# Substitutions in a minibinder against a staphylococcal MarR regulator

Our target was a MarR family transcriptional regulator from Staphylococcus.

Target sequence: MSLEQSNVLTMLSNESMTISQITEKQGVNKAAVSRRISKLLDAGLVILEKPNANIDQRLKFITLSDNGKSYIKERKALINSIAHDFTNDFSTEDLEQVRHVLDIINHRMTNYSSKLS

Starting minibinder: SKQGIIAKVALLLLIASTKNPKIRKKLIKLLNAAANGDLDKMFKTKNELRKVLKSEGEPDQEEKILSMVELAWDLVAFQ

Every structure and binding effect here was computed rather than measured, and may be mistaken.

## Step 1: V9Y and N47Q

In the starting binder, our first reference, Val9 rested against the target's Leu102, and Asn47 hydrogen-bonded to the backbone of its Gln26. With both substitutions, predicted affinity held steady, so the reference stayed.

Tyr9 still reached Leu102, while Gln47 lost the bond. New hydrogen bonds from the binder's Lys46 and Glu70 to the target's Asn7 may have compensated.

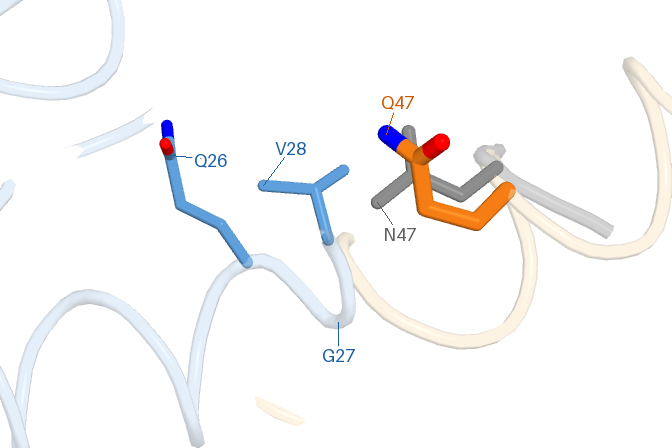
N47Q beside the target's Gln26, Gly27 and Val28, with the old side chain gray, the new one orange and target residues blue. Each close-up shows one of several predicted models, with close polar atoms joined by dashes; the discussion ignores those that don't recur across predictions.

## Step 2: E70L and A77E

On the binder's fourth helix, Glu70 lay against the target's Leu3, and Ala77 grazed its Thr10. Predicted affinity decreased sharply, and we kept neither substitution.

No reliable binding arrangement emerged. Perhaps glutamate needed more room than alanine, or position 70 preferred a polar residue.

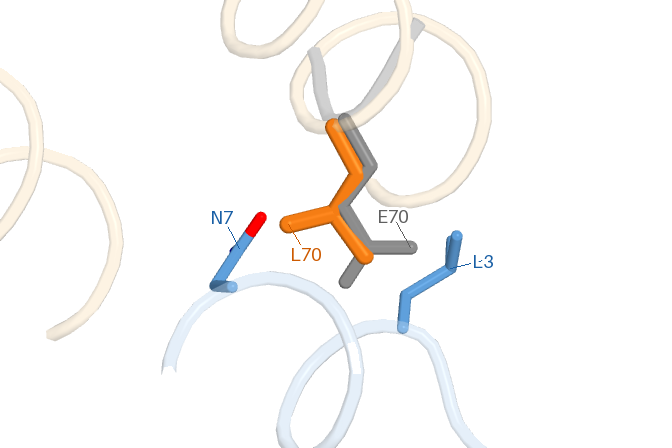
E70L near the target's Leu3 and Asn7.

## Step 3: I15V and N32D

The binder's Ile15 met the target's Met109, while Asn32 only brushed its Asn106 and Thr110. This pair left predicted affinity essentially unchanged and was set aside.

The smaller Val15 still reached Met109, and Asp32 hydrogen-bonded to Thr110. The binder's Leu31 lost touch with Asn106, possibly offsetting that gain.

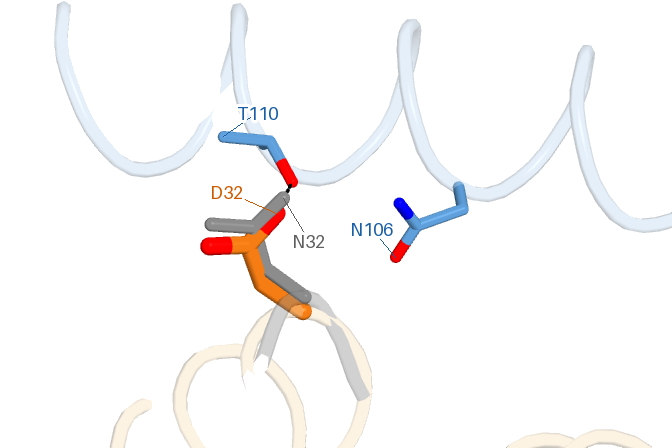
N32D with the target's Asn106 and Thr110.

## Step 4: N47E, E70K and F78R

Asn47 bonded to the target's Gln26 backbone, Glu70 touched its Leu3, and Phe78 nestled among its Thr10, Arg75, Lys76 and Ile79. A large decrease in predicted affinity followed, and the reference stood.

The binder's placement became uncertain. Arginine would bring positive charge beside the target's Arg75 and Lys76, a plausible problem, though the other charge changes could also have mattered.

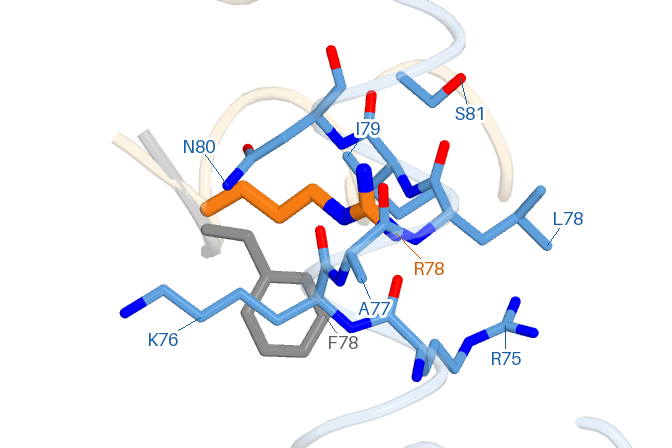
F78R overlaid on the reference pose, near the target's Arg75, Lys76 and Ile79.

## Step 5: K2M, F43L, K44R and R50K

Lys2 touched the target's Thr87 and Leu95, and Phe43 its Asn7, Met11 and Gln26. Lys44 leaned on the target's Lys25, and Arg50 formed a salt bridge with its Glu4. Predicted affinity scarcely moved, so nothing was carried forward.

Met2 shifted toward Ala83 and His84, and Arg44 made only glancing contact. Leu43 and Lys50 kept their partners, probably because each preserved the original chemistry. Elsewhere, the binder's Lys8 lost its salt bridge to the target's Asp103, and Leu12 and Ile15 left its Met109, without evident net cost.

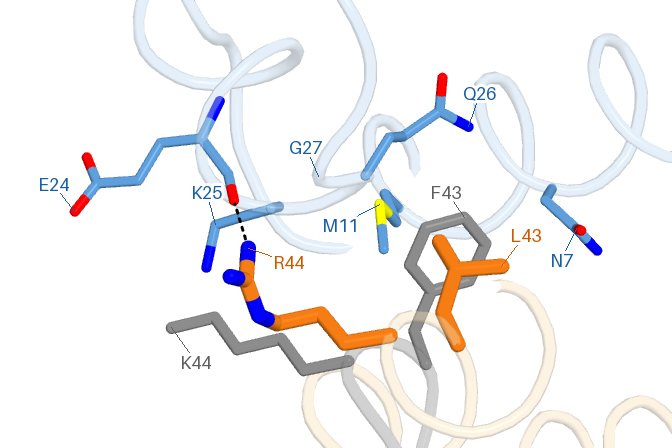
F43L and K44R among the target's Asn7, Met11, Lys25 and Gln26.

## Step 6: I5K, V9M, I15T and A77S

The binder's first helix set Ile5 against the target's Leu95 and Arg99, Val9 against Leu102, and Ile15 against Met109. Ala77 sat at the edge of the target's Thr10. Together, the substitutions decreased predicted affinity steeply and were dropped.

The complex had no dependable structure. Lys5 was one suspect, since it would put a positive charge on a hydrophobic patch beside Arg99.

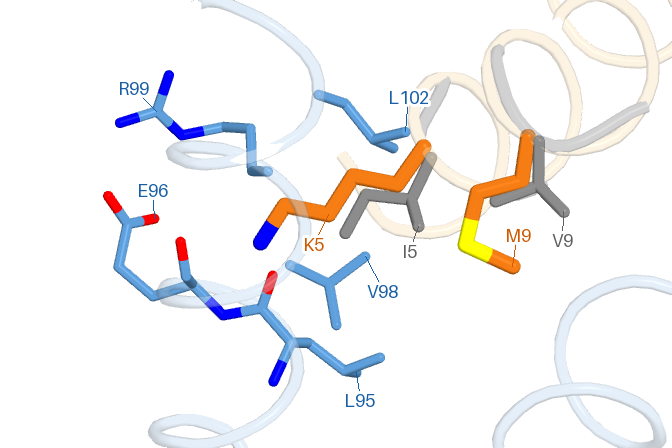
V9M and I5K overlaid on the reference pose, near the target's Leu95, Arg99 and Leu102.

## Step 7: K8M and E70N

Lys8 lay along the target's Leu102 and formed a salt bridge with its Asp103, while Glu70 touched its Leu3. Predicted affinity increased, and this design became the reference.

Met8 gave up the salt bridge but packed against both Arg99 and Leu102, and Asn70 stayed on Leu3. The binder also gained backbone hydrogen bonds from Asn32 to the target's Asn106 and Ala35 to its Arg99, plus a bond from Lys46 to its Asn7. Uncharged methionine may have suited this surface better, although neither substitution was tested alone.

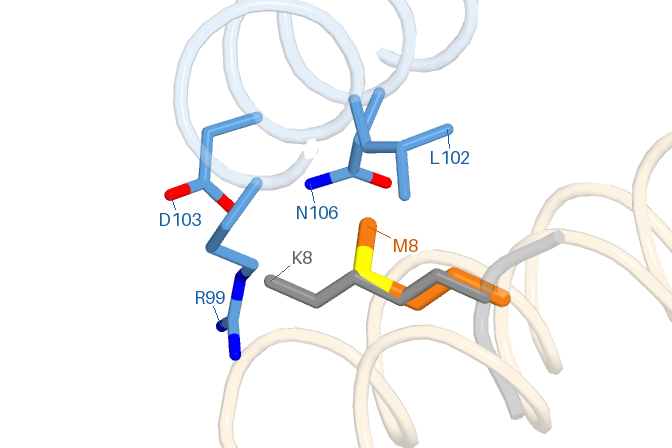
K8M with the target's Arg99, Leu102, Asp103 and Asn106.

## Step 8: L39S and D74V

Leu39 hardly reached the target's Asn14, whereas Asp74 formed a salt bridge with its Arg75 and touched its Ile79. Here predicted affinity decreased greatly, leaving the reference in place.

No convincing complex formed in the prediction. Valine could not pair with arginine, and serine at 39 may have weakened the binder's own packing.

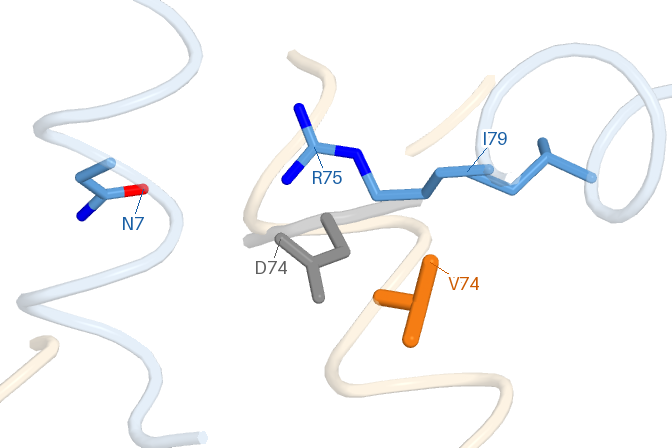
D74V near the target's Asn7, Arg75 and Ile79.

## Step 9: N32D and N47G

Asn32 now had a backbone hydrogen bond with the target's Asn106 and another bond to its Thr110, and Asn47 still held its Gln26 backbone. There was no appreciable change in predicted affinity, and we retained the reference.

Asp32 traded Thr110 for further bonding to Asn106, and Gly47 made no lasting contact. As in step 1, the Asn47 bond seemed dispensable.

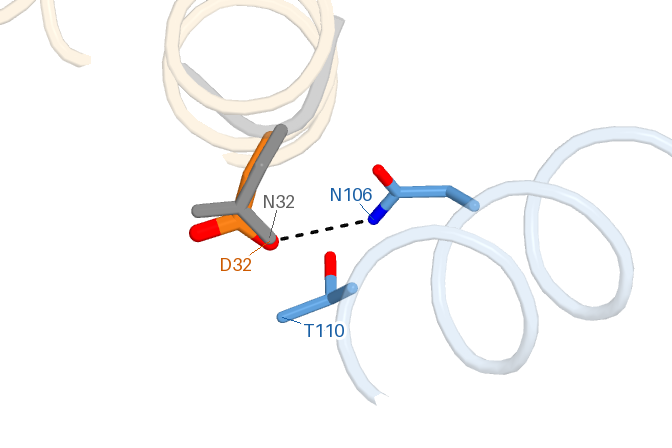
N32D beside the target's Asn106 and Thr110.

## Step 10: I28L, D40Y and K46H

Ile28 touched the target's Met109 and Ser113, Asp40 paired with its Lys25, and Lys46 hydrogen-bonded to its Asn7. The combination decreased predicted affinity and was discarded.

Leu28 kept only Met109, His46 merely skimmed Asn7, and the binder's Asn32 lost its backbone bond. Tyr40 spread across the target's Met11, Met17 and Lys25, but that packing apparently could not repay the lost salt bridge and hydrogen bonds.

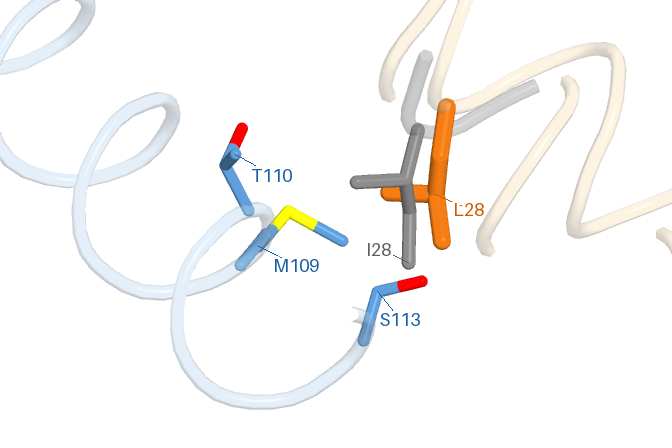
I28L with the target's Met109, Thr110 and Ser113.

## Step 11: L31Y and F43L

Leu31 rested on the target's Asn106, and Phe43 among its Asn7, Met11, Lys25 and Gln26. Predicted affinity decreased, so the reference remained.

Tyr31 additionally reached Met109, while Leu43 lost Met11 and Lys25. Despite some new contacts elsewhere, the binder's Met8 left the target's Arg99, Val9 left its Leu102, and Asn32 lost its backbone bond. Since F43L had been tolerated in step 5, the bulky tyrosine may have shifted the fit.

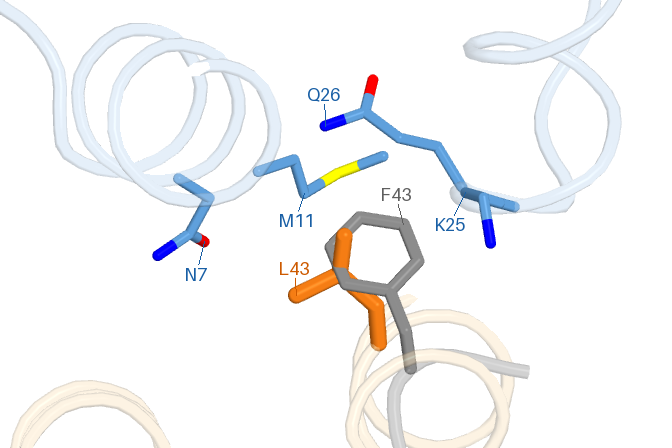
F43L among the target's Asn7, Met11, Lys25 and Gln26.

## Step 12: D40E, N70Y and F78D

Asp40 paired with the target's Lys25, Asn70 touched its Leu3, and Phe78 contacted its Thr10, Ile72, Arg75, Lys76 and Ile79. The decrease in predicted affinity was severe, and none was kept.

The binder could not be placed with confidence. With both arginine and aspartate at 78 now appearing in large losses, this site probably needed nonpolar bulk more than either charge.

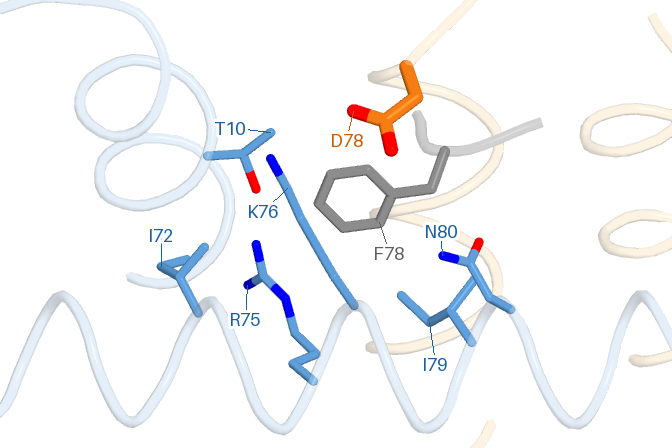
F78D near the target's Thr10, Ile72, Arg75, Lys76 and Ile79.

## Step 13: S1Y and N32S

Ser1, at the binder's tip, only grazed the target's Arg99, while Asn32 bonded with its Asn106 and Thr110. These substitutions brought a decrease in predicted affinity and went no further.

Tyr1 settled on the target's Leu95, and Ser32 kept just the backbone bond to Asn106. Serine may have been too short for the additional hydrogen bond that asparagine or aspartate could make.

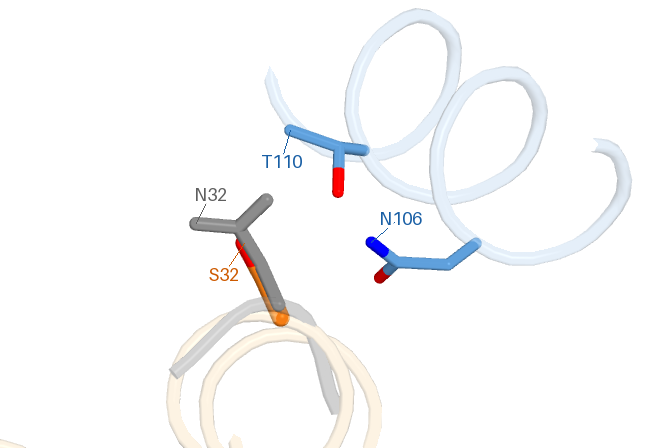
N32S with the target's Asn106 and Thr110.

## Step 14: N32D, D74T, A77G and F78L

Asn32 bonded with the target's Asn106 and Thr110. On the binder's fourth helix, Asp74 paired with the target's Arg75, Ala77 brushed its Thr10, and Phe78 filled the site around its Ile79. Predicted affinity decreased heavily, and the reference was unchanged.

No trustworthy pose remained. N32D had been tolerated before, which pointed toward the fourth helix, with its removed charge, missing aromatic ring and helix-weakening glycine.

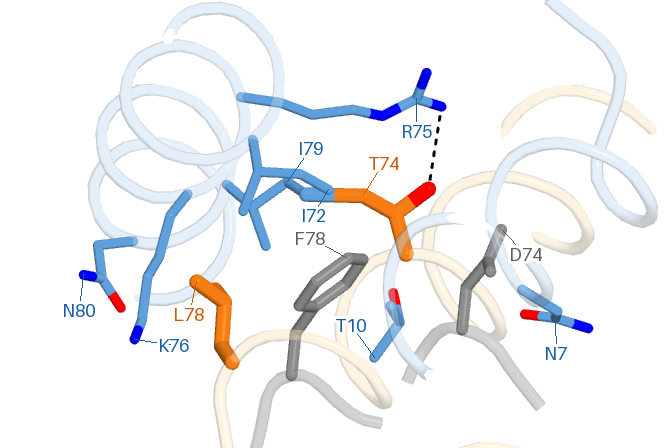
F78L and D74T near the target's Thr10, Arg75, Lys76 and Ile79.

## Step 15: K2L, N32K and F43Q

Lys2 touched the target's Thr87 and Leu95, Asn32 bonded with its Asn106 and Thr110, and Phe43 packed around its Met11. We saw predicted affinity decrease dramatically and kept the reference.

The structure was too uncertain to assign contacts. Polar glutamine may have fitted poorly where phenylalanine or leucine had packed, and lysine may have disrupted the bonding at 32.

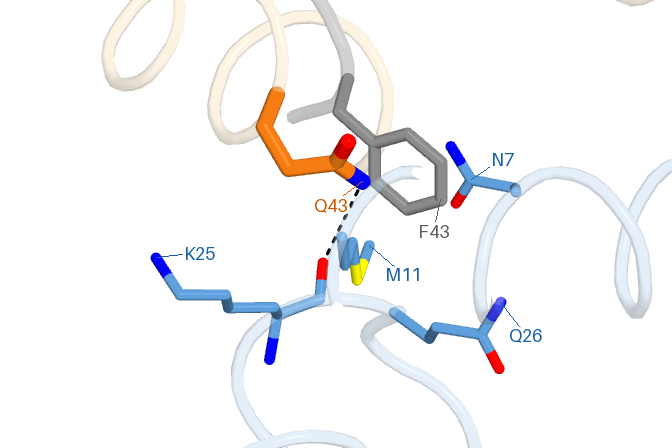
F43Q near the target's Asn7, Met11, Lys25 and Gln26.

## Step 16: K2R, I6V, R24K and L71F

Lys2 lay against the target's Thr87 and Leu95, and Ile6 against its Ala83, Phe86 and Thr87. Arg24 had no consistent partner, and Leu71 just reached the target's Ile79. This set increased predicted affinity and gave us a new reference.

Arg2 added packing on His84 and hydrogen bonds to Thr87, including its backbone. Val6 withdrew from Thr87, perhaps making room. Phe71 covered the hydrophobic Ile79 and Ile82, and the binder's Lys24, Pro21 and Lys25 met the target's Leu116. Any of these could have contributed.

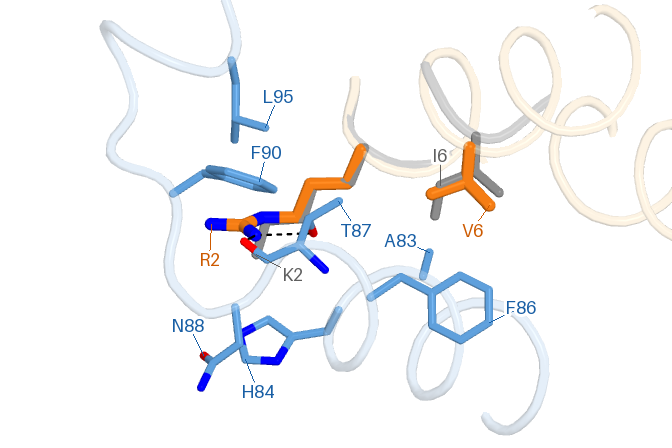
K2R and I6V with the target's Ala83, His84, Phe86, Thr87 and Leu95.

## Step 17: V9S, K22I, D74Y and L75H

Val9 touched the target's Leu102, and Lys22 had no regular partner. Asp74 paired with the target's Arg75 and, like Leu75, rested on its Ile79. A deep decrease in predicted affinity ruled this set out.

The binding geometry was unresolved. Removing the salt bridge while making nonpolar contacts more polar offered a likely explanation.

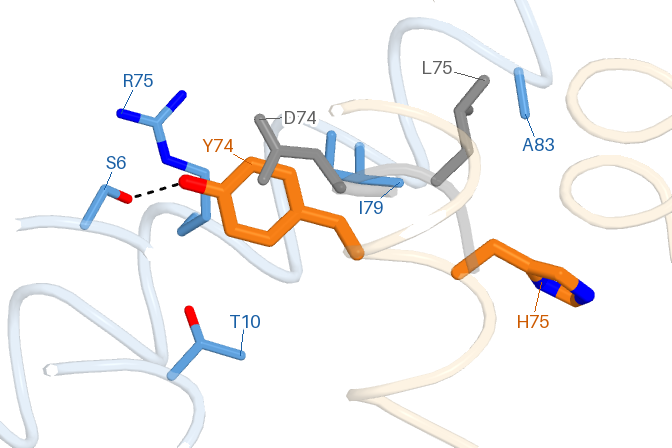
D74Y and L75H near the target's Thr10, Arg75 and Ile79.

## Step 18: Q3N, N32D and K54R

Gln3 hydrogen-bonded to the target's Asn80 and touched its Ala83, Asn32 had a backbone bond with its Asn106, and Lys54 lacked a stable contact. Predicted affinity increased, and all three were carried forward.

Asn3 kept Asn80 but released Ala83, Asp32 added a bond to Asn106, and Arg54 remained unengaged. The binder's Ile5 gained the target's Val98, and Phe43 and Trp73 gained its Met11. A subtly closer fit was possible, but the contacts did not single out a cause, and N32D had earlier appeared in neutral combinations.

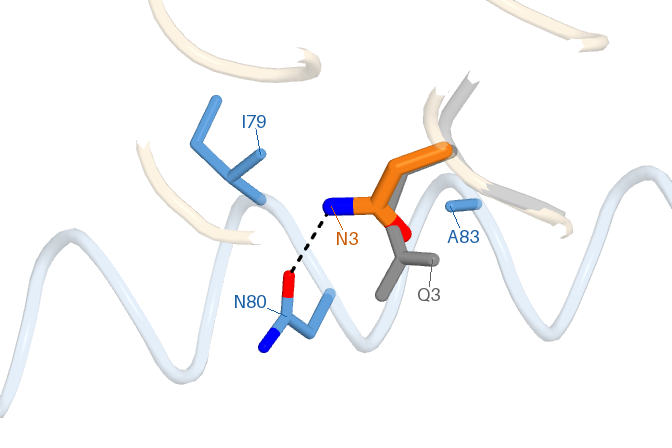
Q3N with the target's Ile79, Asn80 and Ala83.

## What the predictions favored

That last reference was the best design, with a confidently modelled interface and a large increase in predicted affinity over the start. It carried K2R, Q3N, I6V, K8M, R24K, N32D, K54R, E70N and L71F.

Final minibinder: SRNGIVAMVALLLLIASTKNPKIKKKLIKLLDAAANGDLDKMFKTKNELRKVLRSEGEPDQEEKILSMVNFAWDLVAFQ

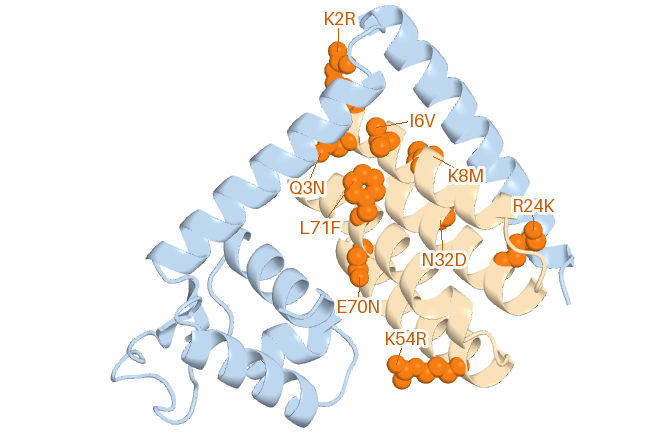
The final complex, with the target pale blue, the binder pale orange and side chains that differ from the start as orange spheres.

Because substitutions always came in groups, these lessons remained inferences. On the binder's first helix, the predictions favored nonpolar side chains at 5, 6, 8, 9, 12 and 15, facing the target's Phe86, Leu95, Leu102, Ile105 and Met109. Arg2 and Asn3 supplied hydrogen bonds to the target's Thr87 and Asn80.

On the middle helices, they favored the binder's Ile28 and Leu31 against the target's Met109, aspartate or asparagine at 32 for its Asn106, Asp40 for its Lys25, a hydrophobic residue at 43 for its Met11, and Lys46 for its Asn7. Position 47 was more forgiving.

On the fourth helix, they favored a modest polar residue at 70, the binder's Phe71, Leu75 and Phe78 around the target's Ile79, and Asp74 opposite its Arg75. The things to avoid were polar or charged residues on the hydrophobic contacts, extra bulk at 31, and above all replacing the binder's Asp74, Ala77 or Phe78, since every design that did so suffered a large decrease in predicted affinity.